The target was DprA-like DNA processing chain A, from Herpetosiphon.

Target sequence: MQPETMDRVRVVIAGAVRWTDAGAIQRTLAEFPSTTIVFHGDSPGCDRLAGQVANAMGLTVVPMKKSRADALQYPGEAWKGLNARMLACGADYVLIFHPNIEASHGSKHLAEQAQAAAIPVQIITGTVPVESRSEA

Starting minibinder sequence: MKLKKVFKFLKKNSPFRKKHPEFFKKYEKPIEEFILKQGPSSLLDEDLSEKLFEKFVKKYPELDKKEKKVLKVYLFEVADWYILFIDKDLLQ

A model of the two together, with the target as the first chain:
Amino acid sequence: MQPETMDRVRVVIAGAVRWTDAGAIQRTLAEFPSTTIVFHGDSPGCDRLAGQVANAMGLTVVPMKKSRADALQYPGEAWKGLNARMLACGADYVLIFHPNIEASHGSKHLAEQAQAAAIPVQIITGTVPVESRSEA
Amino acid sequence: MKLKKVFKFLKKNSPFRKKHPEFFKKYEKPIEEFILKQGPSSLLDEDLSEKLFEKFVKKYPELDKKEKKVLKVYLFEVADWYILFIDKDLLQ
């Protein structure tokens, strides 16, 4: 990682495979600086939609698929390796778009690991609009 | 240059590396030197990373079964992060 990228806000996005609400993603990401770097797991649904939305907003997008190293290190649980790699990029925030994370091993694990690392986690279920920040 | 940044990053940030301190104390520098001599193109896909693993094992026949498993995971981890550094530069 280069020193210049360490000064930019880093957001990890995860969520439901069936997430379709691009507006919720856009409204949430709109509260972050235009220099924000978005990391996601490149799974269908929320991950790919978030990449598309972030690209359209001019943000930097870094897809981080589950890898063979993840699968070798965590057989049957490669999401553990992916989540660790995404957080190791210096995550400042975690955004999870999921109607019920208790039903998702990967989203639940990410939230738990982020909380253990004192990284803010926001879970968006798609029923409550994100309130705008004051001018920032 | 990007490979050296990957090695530096992993020394600080790899939980897998931290789980295997005795292996990395002995083999980390030899592995880094080996990858650098083969060149970064050796990491660009799974087939090439597998061939890199086979070459290293041939050079170090004393590696036992557990050590070979650790080596293989680590080589794929290095490849993962190297590819990310390339993609990041291309996006910026």
């Amino acid at each position: 990682m280069q020193p210049e990228t360490m000064d930019r806000v880093r957001v990890v996005i995860a969520g439901a495979v069936r997430w379709t609400d691009a507006g919720a993603i856009q409204r949430t990401l709109a509260e972050f600086p235009s220099t924000t770097i978005v990391f996601h797991g490149d799974s269908p649904g929320c991950d790919r939609l978030a990449g598309q939305v972030a690209n359209a907003m001019g943000l930097t997008v870094v897809p981080m698929k589950k890898s063979r190293a993840d699968a070798l290190q965590y057989p049957g649980e490669a999401w553990k390796g992916l989540n660790a790699r995404m957080l190791a990029c210096g995550a400042d925030y975690v955004l999870i778009f999921h109607p019920n994370i208790e039903a998702s091993h990967g989203s639940k694990h990410l939230a738990e690991q982020a909380q253990a690392a004192a990284i803010p986690v926001q879970i968006i279920t798609g029923t409550v609009p994100v309130e705008s920040r004051s001018e920032a | 240059m990007k490979l050296k940044k990957v090695f530096k990053f992993l020394k600080k940030n790899s939980p897998f590396r931290k789980k295997h301190p005795e292996f990395f104390k002995k083999y980390e520098k030899p592995i880094e030197e080996f990858i650098l001599k083969q060149g970064p193109s050796s990491l660009l896909d799974e087939d090439l990373s597998e061939k890199l693993f086979e070459k290293f094992v041939k050079k170090y026949p004393e590696l036992d079964k557990k050590e070979k498993k650790v080596l293989k995971v680590y080589l794929f981890e290095v490849a993962d992060w190297y590819i990310l550094f390339i993609d990041k530069d291309l996006l910026q």

All structures and binding changes described here were computed predictions, not measurements.

## Variant 1: K88Y

The binder's Lys88, in a loop, rested against Val62 on a target strand. With K88Y, predicted engagement with the target intensified, and the variant became the running best. Tyr88 kept the same partner, and its ring probably covered the nonpolar valine better than a flexible, charged lysine had.

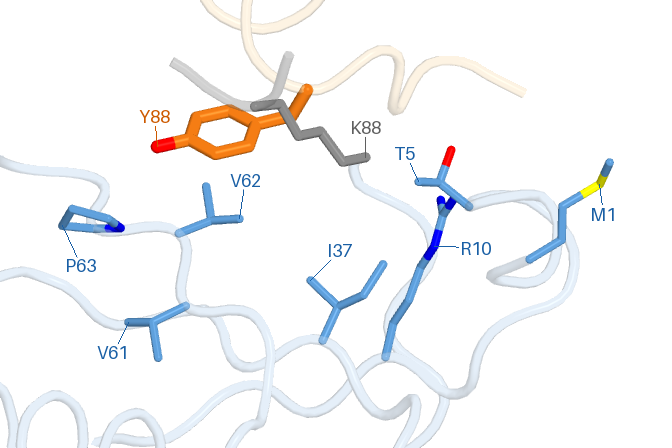
K88Y near the target's Val62 and Pro63, with the old side chain gray, the new one orange and target residues blue. The close-ups each come from a single predicted structure, whose polar contacts are dashed; only those that persist from model to model count as bonds in the text.

## Variant 2: P15K

Pro15, in the binder's second helix, had no steady target contact. P15K came out level with the running best in the prediction and was not kept. Lys15 only grazed the target's Gln113. Binder Glu46 gained a salt bridge to target Arg68, and binder Lys72 no longer sat close to that arginine, but neither shift brought a net benefit.

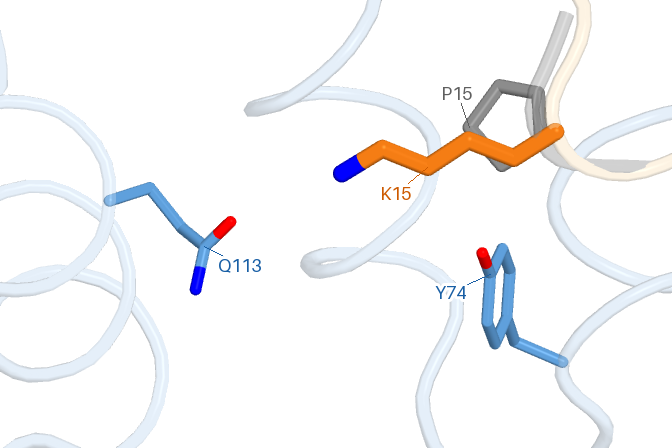
P15K with the target's Tyr74 and Gln113.

## Variant 3: V73M and F76W

In the binder's sixth helix, Val73 touched the target's Leu72, and Phe76 lay across Arg68, Ala69 and Leu72. What V73M with F76W produced was far weaker predicted binding, and the pair was dropped. The binder could no longer be placed with confidence. Larger side chains may have crowded the target helix, though either mutation could have been responsible.

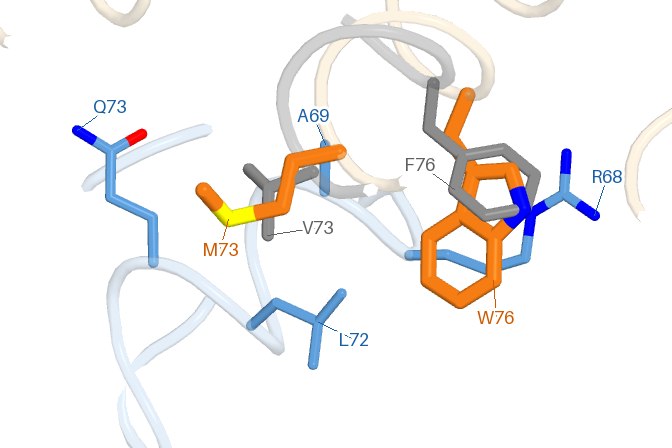
V73M and F76W with the target's Arg68, Ala69, Leu72 and Gln73.

## Variant 4: F9P and L91Y

Phe9, in the binder's first helix, contacted the target's Ala88, while loop residue Leu91 had no regular partner. The computed call for F9P with L91Y was much weaker binding, so both were discarded. No reliable binding arrangement emerged. Proline disrupts helical hydrogen bonding, making F9P a plausible cause, but the two effects were not separated.

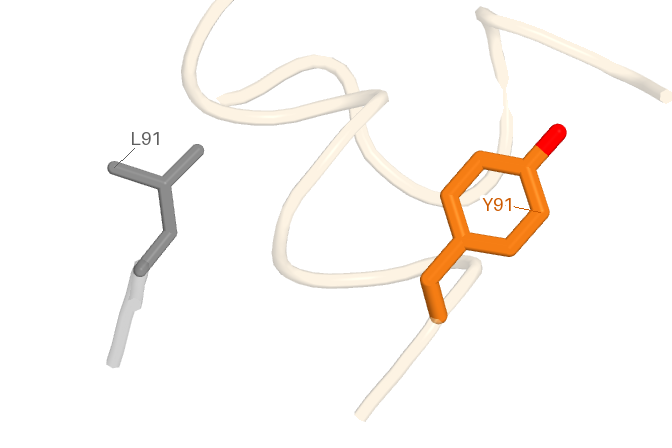
L91Y, laid onto the earlier design's pose, with no target residue close enough to draw.

## Variant 5: V73I and E77Q

The binder's Val73 met target Leu72, and Glu77, a helical turn away, brushed Ala69. With V73I and E77Q, modelled engagement strengthened, and both were carried forward. Ile73 reached the target's Gln73 as well as Leu72, and Gln77 hydrogen-bonded to Gln73. Extra packing, the new bond or both may have helped, even though binder Asp80 now sat near the like-charged target Asp70.

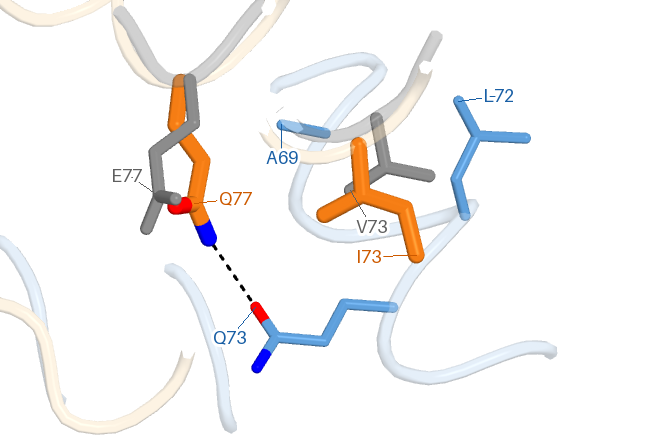
V73I and E77Q with the target's Ala69, Leu72 and Gln73.

## Variant 6: F76M and D80V

The binder's Phe76 covered target Arg68, Ala69 and Leu72, while Asp80 hydrogen-bonded to Ser67 and lay near Asp70. F76M with D80V was predicted to fall far behind the running best and was set aside. The binder's placement became uncertain. Losing the ring, the hydrogen bond or both presumably outweighed any relief of charge repulsion.

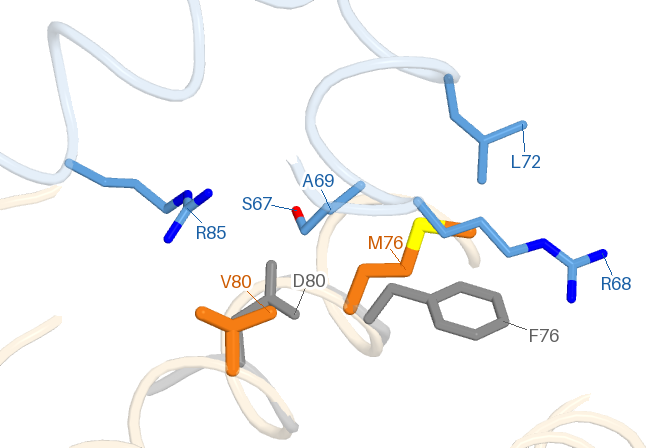
F76M and D80V, laid onto the earlier design's pose, near the target's Ser67, Arg68, Ala69, Leu72 and Arg85.

## Variant 7: E46R

Glu46, in the binder's fifth helix, leaned on the target's Arg68. E46R left predicted binding essentially unaltered and was not adopted. Arg46 also lay against Arg68, and binder Asp80 was no longer close to target Asp70. Tolerance of a charge reversal suggested that position 46 did not depend on electrostatic attraction.

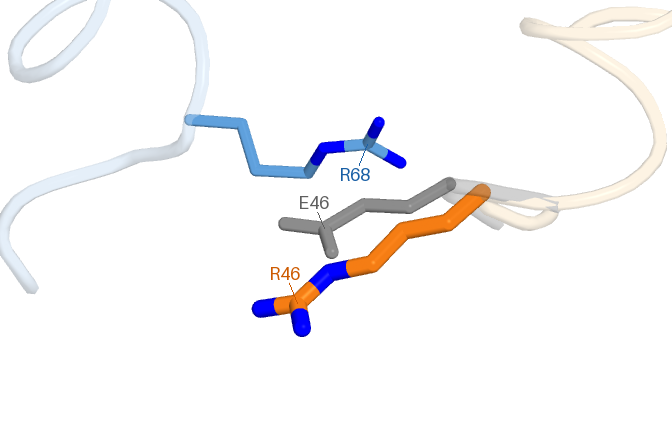
E46R with the target's Arg68.

## Variant 8: Y88W

The binder's Tyr88 sat on target Val62. The prediction for Y88W was no real change in binding, so tyrosine stayed. Trp88 touched Thr60 as well as Val62, yet the wider reach brought no advantage. One aromatic ring apparently covered this spot well enough.

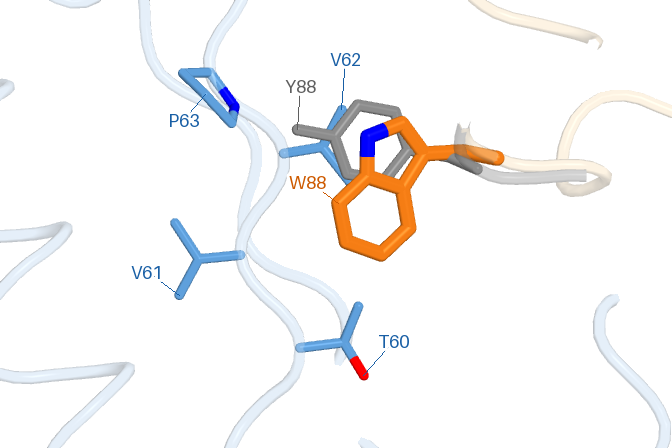
Y88W beside the target's Thr60, Val61, Val62 and Pro63.

## Variant 9: F16H

Phe16, in the binder's second helix, rested on target Gln73. With F16H, predicted engagement remained steady, and the running best stood. His16 made only glancing contact with Gln73, suggesting that close packing from this position mattered little.

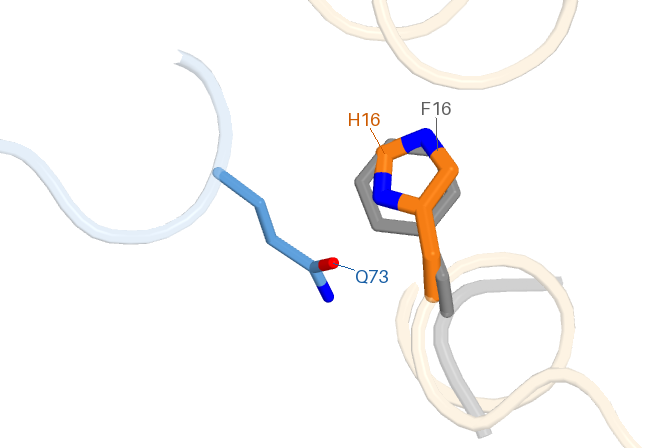
F16H with the target's Gln73.

## Variant 10: F9E

The binder's Phe9 was in contact with target Ala88. F9E came out far behind the running best in the prediction and was rejected. No dependable complex was found. As with the earlier proline variant, a large hydrophobic ring had been removed, here with no accompanying mutation. That ring may have supported the binder's own fold as well as covering the alanine.

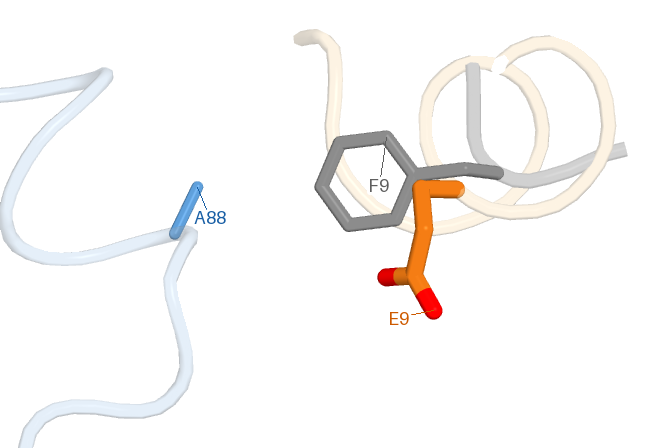
F9E with the target's Ala88.

## Variant 11: L90F

Leu90, in the binder's terminal loop, touched the target's Phe39. L90F produced tighter predicted binding and joined the running best. Phe90 lay against Thr5, Ile37, Thr60 and Val62, while binder Leu91 took over the contact with Phe39. The ring probably suited this largely nonpolar strand surface, letting the tail cover more of it.

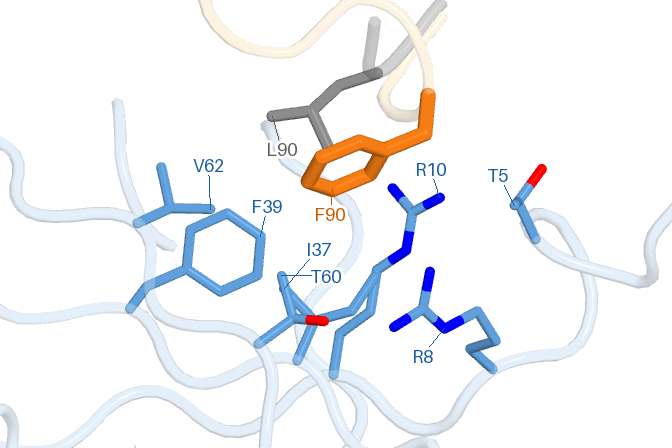
L90F among the target's Thr5, Ile37, Phe39, Thr60 and Val62.

## Variant 12: E46Q and D80S

The binder's Glu46 adjoined target Arg68, and Asp80 hydrogen-bonded to Ser67 close to Asp70. For E46Q with D80S, the computed call was greatly weakened binding, and neither was retained. The model could not settle on a bound position. Position 46 had tolerated arginine, whereas both variants replacing Asp80 had fared badly. Suspicion therefore fell on D80S, although it was never tried alone.

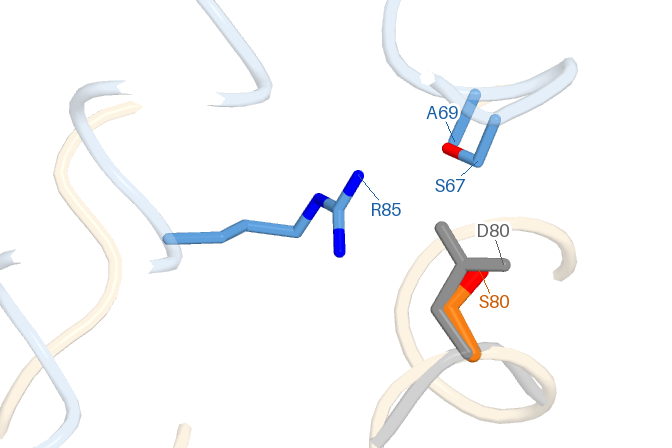
D80S, laid onto the earlier design's pose, near the target's Ser67, Ala69 and Arg85.

## Variant 13: W81E

Trp81, in the binder's sixth helix, lay over Arg85, Ala88 and Cys89 on a target helix. With W81E, predicted engagement faded sharply, so tryptophan stayed. The variant had no convincing bound arrangement. Glutamate could in principle have paired with Arg85, but it probably could not replace a broad ring covering the arginine's hydrocarbon chain and its small neighbors.

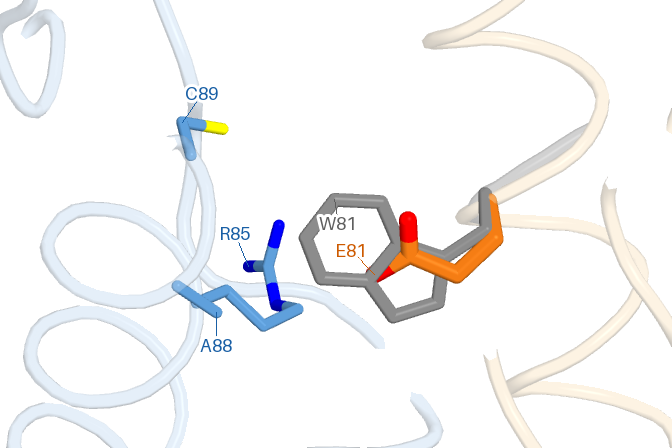
W81E, laid onto the earlier design's pose, near the target's Arg85, Ala88 and Cys89.

## Variant 14: E46D and I83N

The binder's Glu46 touched target Arg68, while Ile83, in the sixth helix, had no lasting target contact. E46D with I83N came out ahead in the prediction and became the running best. Asp46 still touched Arg68, and Asn83 found no steady partner, so their own contacts did not explain the gain. A new salt bridge from binder Asp80 to target Arg85 may have contributed, but could not be assigned to either mutation.

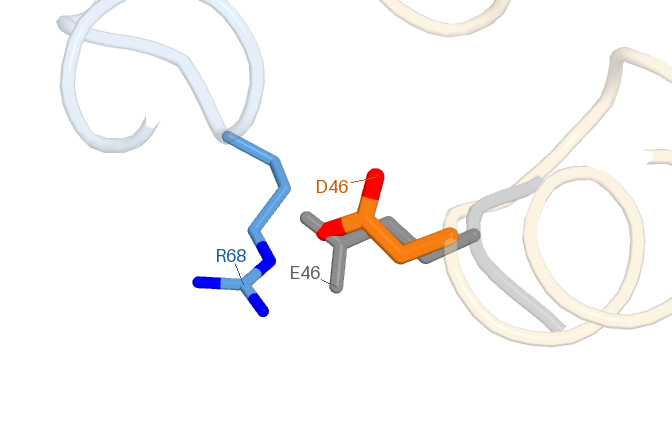
E46D with the target's Arg68.

## Variant 15: N13H

Asn13, in the binder's first helix, made no consistent contact with the target. N13H yielded about the same predicted binding and was left out. His13 also lacked a stable partner, which likely explained the indifference.

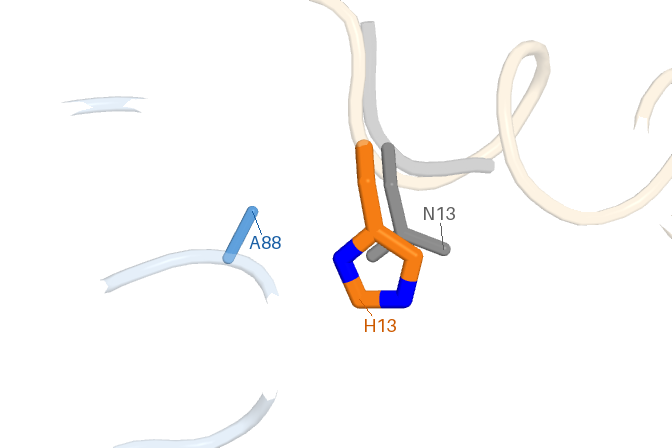
N13H with the target's Ala88.

## Variant 16: D89P

Asp89 lay between the binder's Tyr88 and Phe90 but had no steady target contact itself. The computed call for D89P was unchanged binding, and aspartate remained. Pro89 did not engage the target either, and the loop seemed to accommodate its restricted backbone.

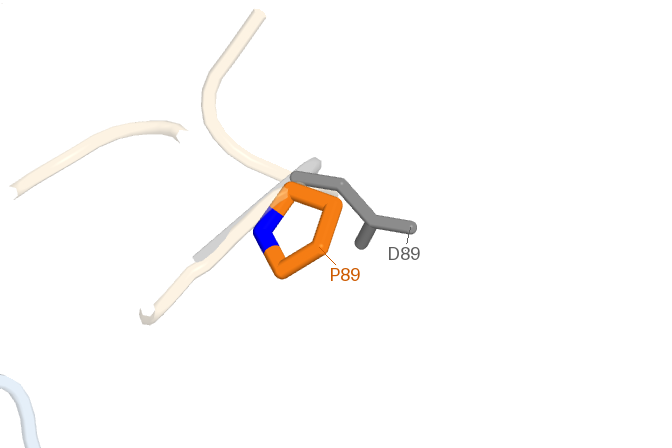
D89P, with no target residue close enough to draw.

## Variant 17: I73A and F90R

The binder's Ile73 contacted target Leu72 and Gln73, while Phe90 covered Ile37, Thr60 and Val62. With I73A and F90R, modelled engagement dropped steeply, and the pair was abandoned. Ala73 kept only Leu72, and Arg90 merely skimmed Arg8 and Thr60. Binder Leu91 picked up Val62, but binder Lys72 and Leu84 lost their packing with target Leu72 and Met64, respectively. Thinner hydrophobic coverage was the likely cause, with each mutation's share unknown.

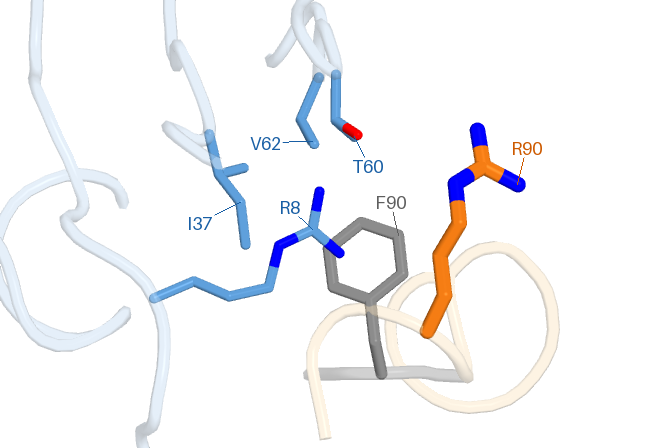
F90R with the target's Arg8, Ile37, Thr60 and Val62.

## Variant 18: N13H and P15K

Neither Asn13 nor Pro15 of the binder had a regular target partner. N13H with P15K was predicted to come out level with the running best, and the pair was not kept. Neither new side chain held a contact, consistent with the neutral result each mutation had given alone.

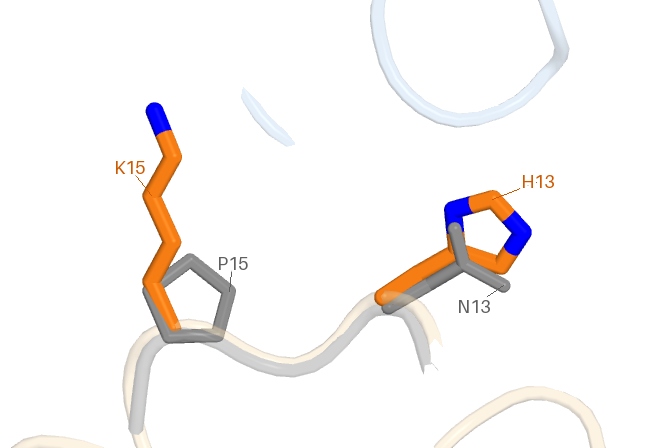
N13H and P15K, with no target residue close enough to draw.

## What the predictions favored

The overall best was variant 14, carrying E46D, V73I, E77Q, I83N, K88Y and L90F. It was predicted to bind far better than the starting design, with a confidently modelled interface.

Final sequence: MKLKKVFKFLKKNSPFRKKHPEFFKKYEKPIEEFILKQGPSSLLDDDLSEKLFEKFVKKYPELDKKEKKVLKIYLFQVADWYNLFIDYDFLQ

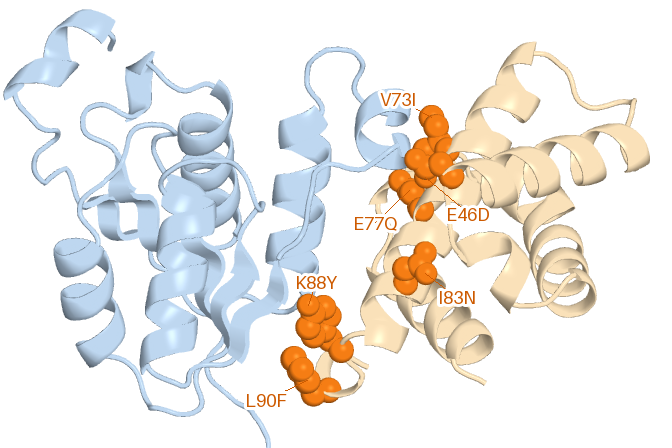
The final complex, with the target pale blue, the binder pale orange and side chains that differ from the start as orange spheres.

The predictions favored a binder whose sixth helix and tail spanned the target's helices and strands. On the helices, this meant a large aromatic at binder position 81 over Arg85, Ala88 and Cys89, and Phe76 across Arg68, Ala69 and Leu72. Ile73 and Gln77, favored as a pair, supplied branched packing and a hydrogen bond around target Leu72 and Gln73. Binder Asp80 linked Ser67 and Arg85, and Leu84 covered Met64.

On the strands, the predictions favored aromatics at binder positions 88 and 90 over Val62, Ile37 and Thr60, with Leu91 on Phe39. Binder positions 13, 15, 16, 46 and 89 tolerated change, while Phe9 appeared worth keeping despite having no steady target contact in the final model.

The clearest changes to avoid were glutamate in place of the binder's Phe9 or Trp81. Replacing Phe76 or Asp80, or shrinking Ile73 while putting a charge at position 90, was also strongly disfavored, though that evidence came only from paired mutations.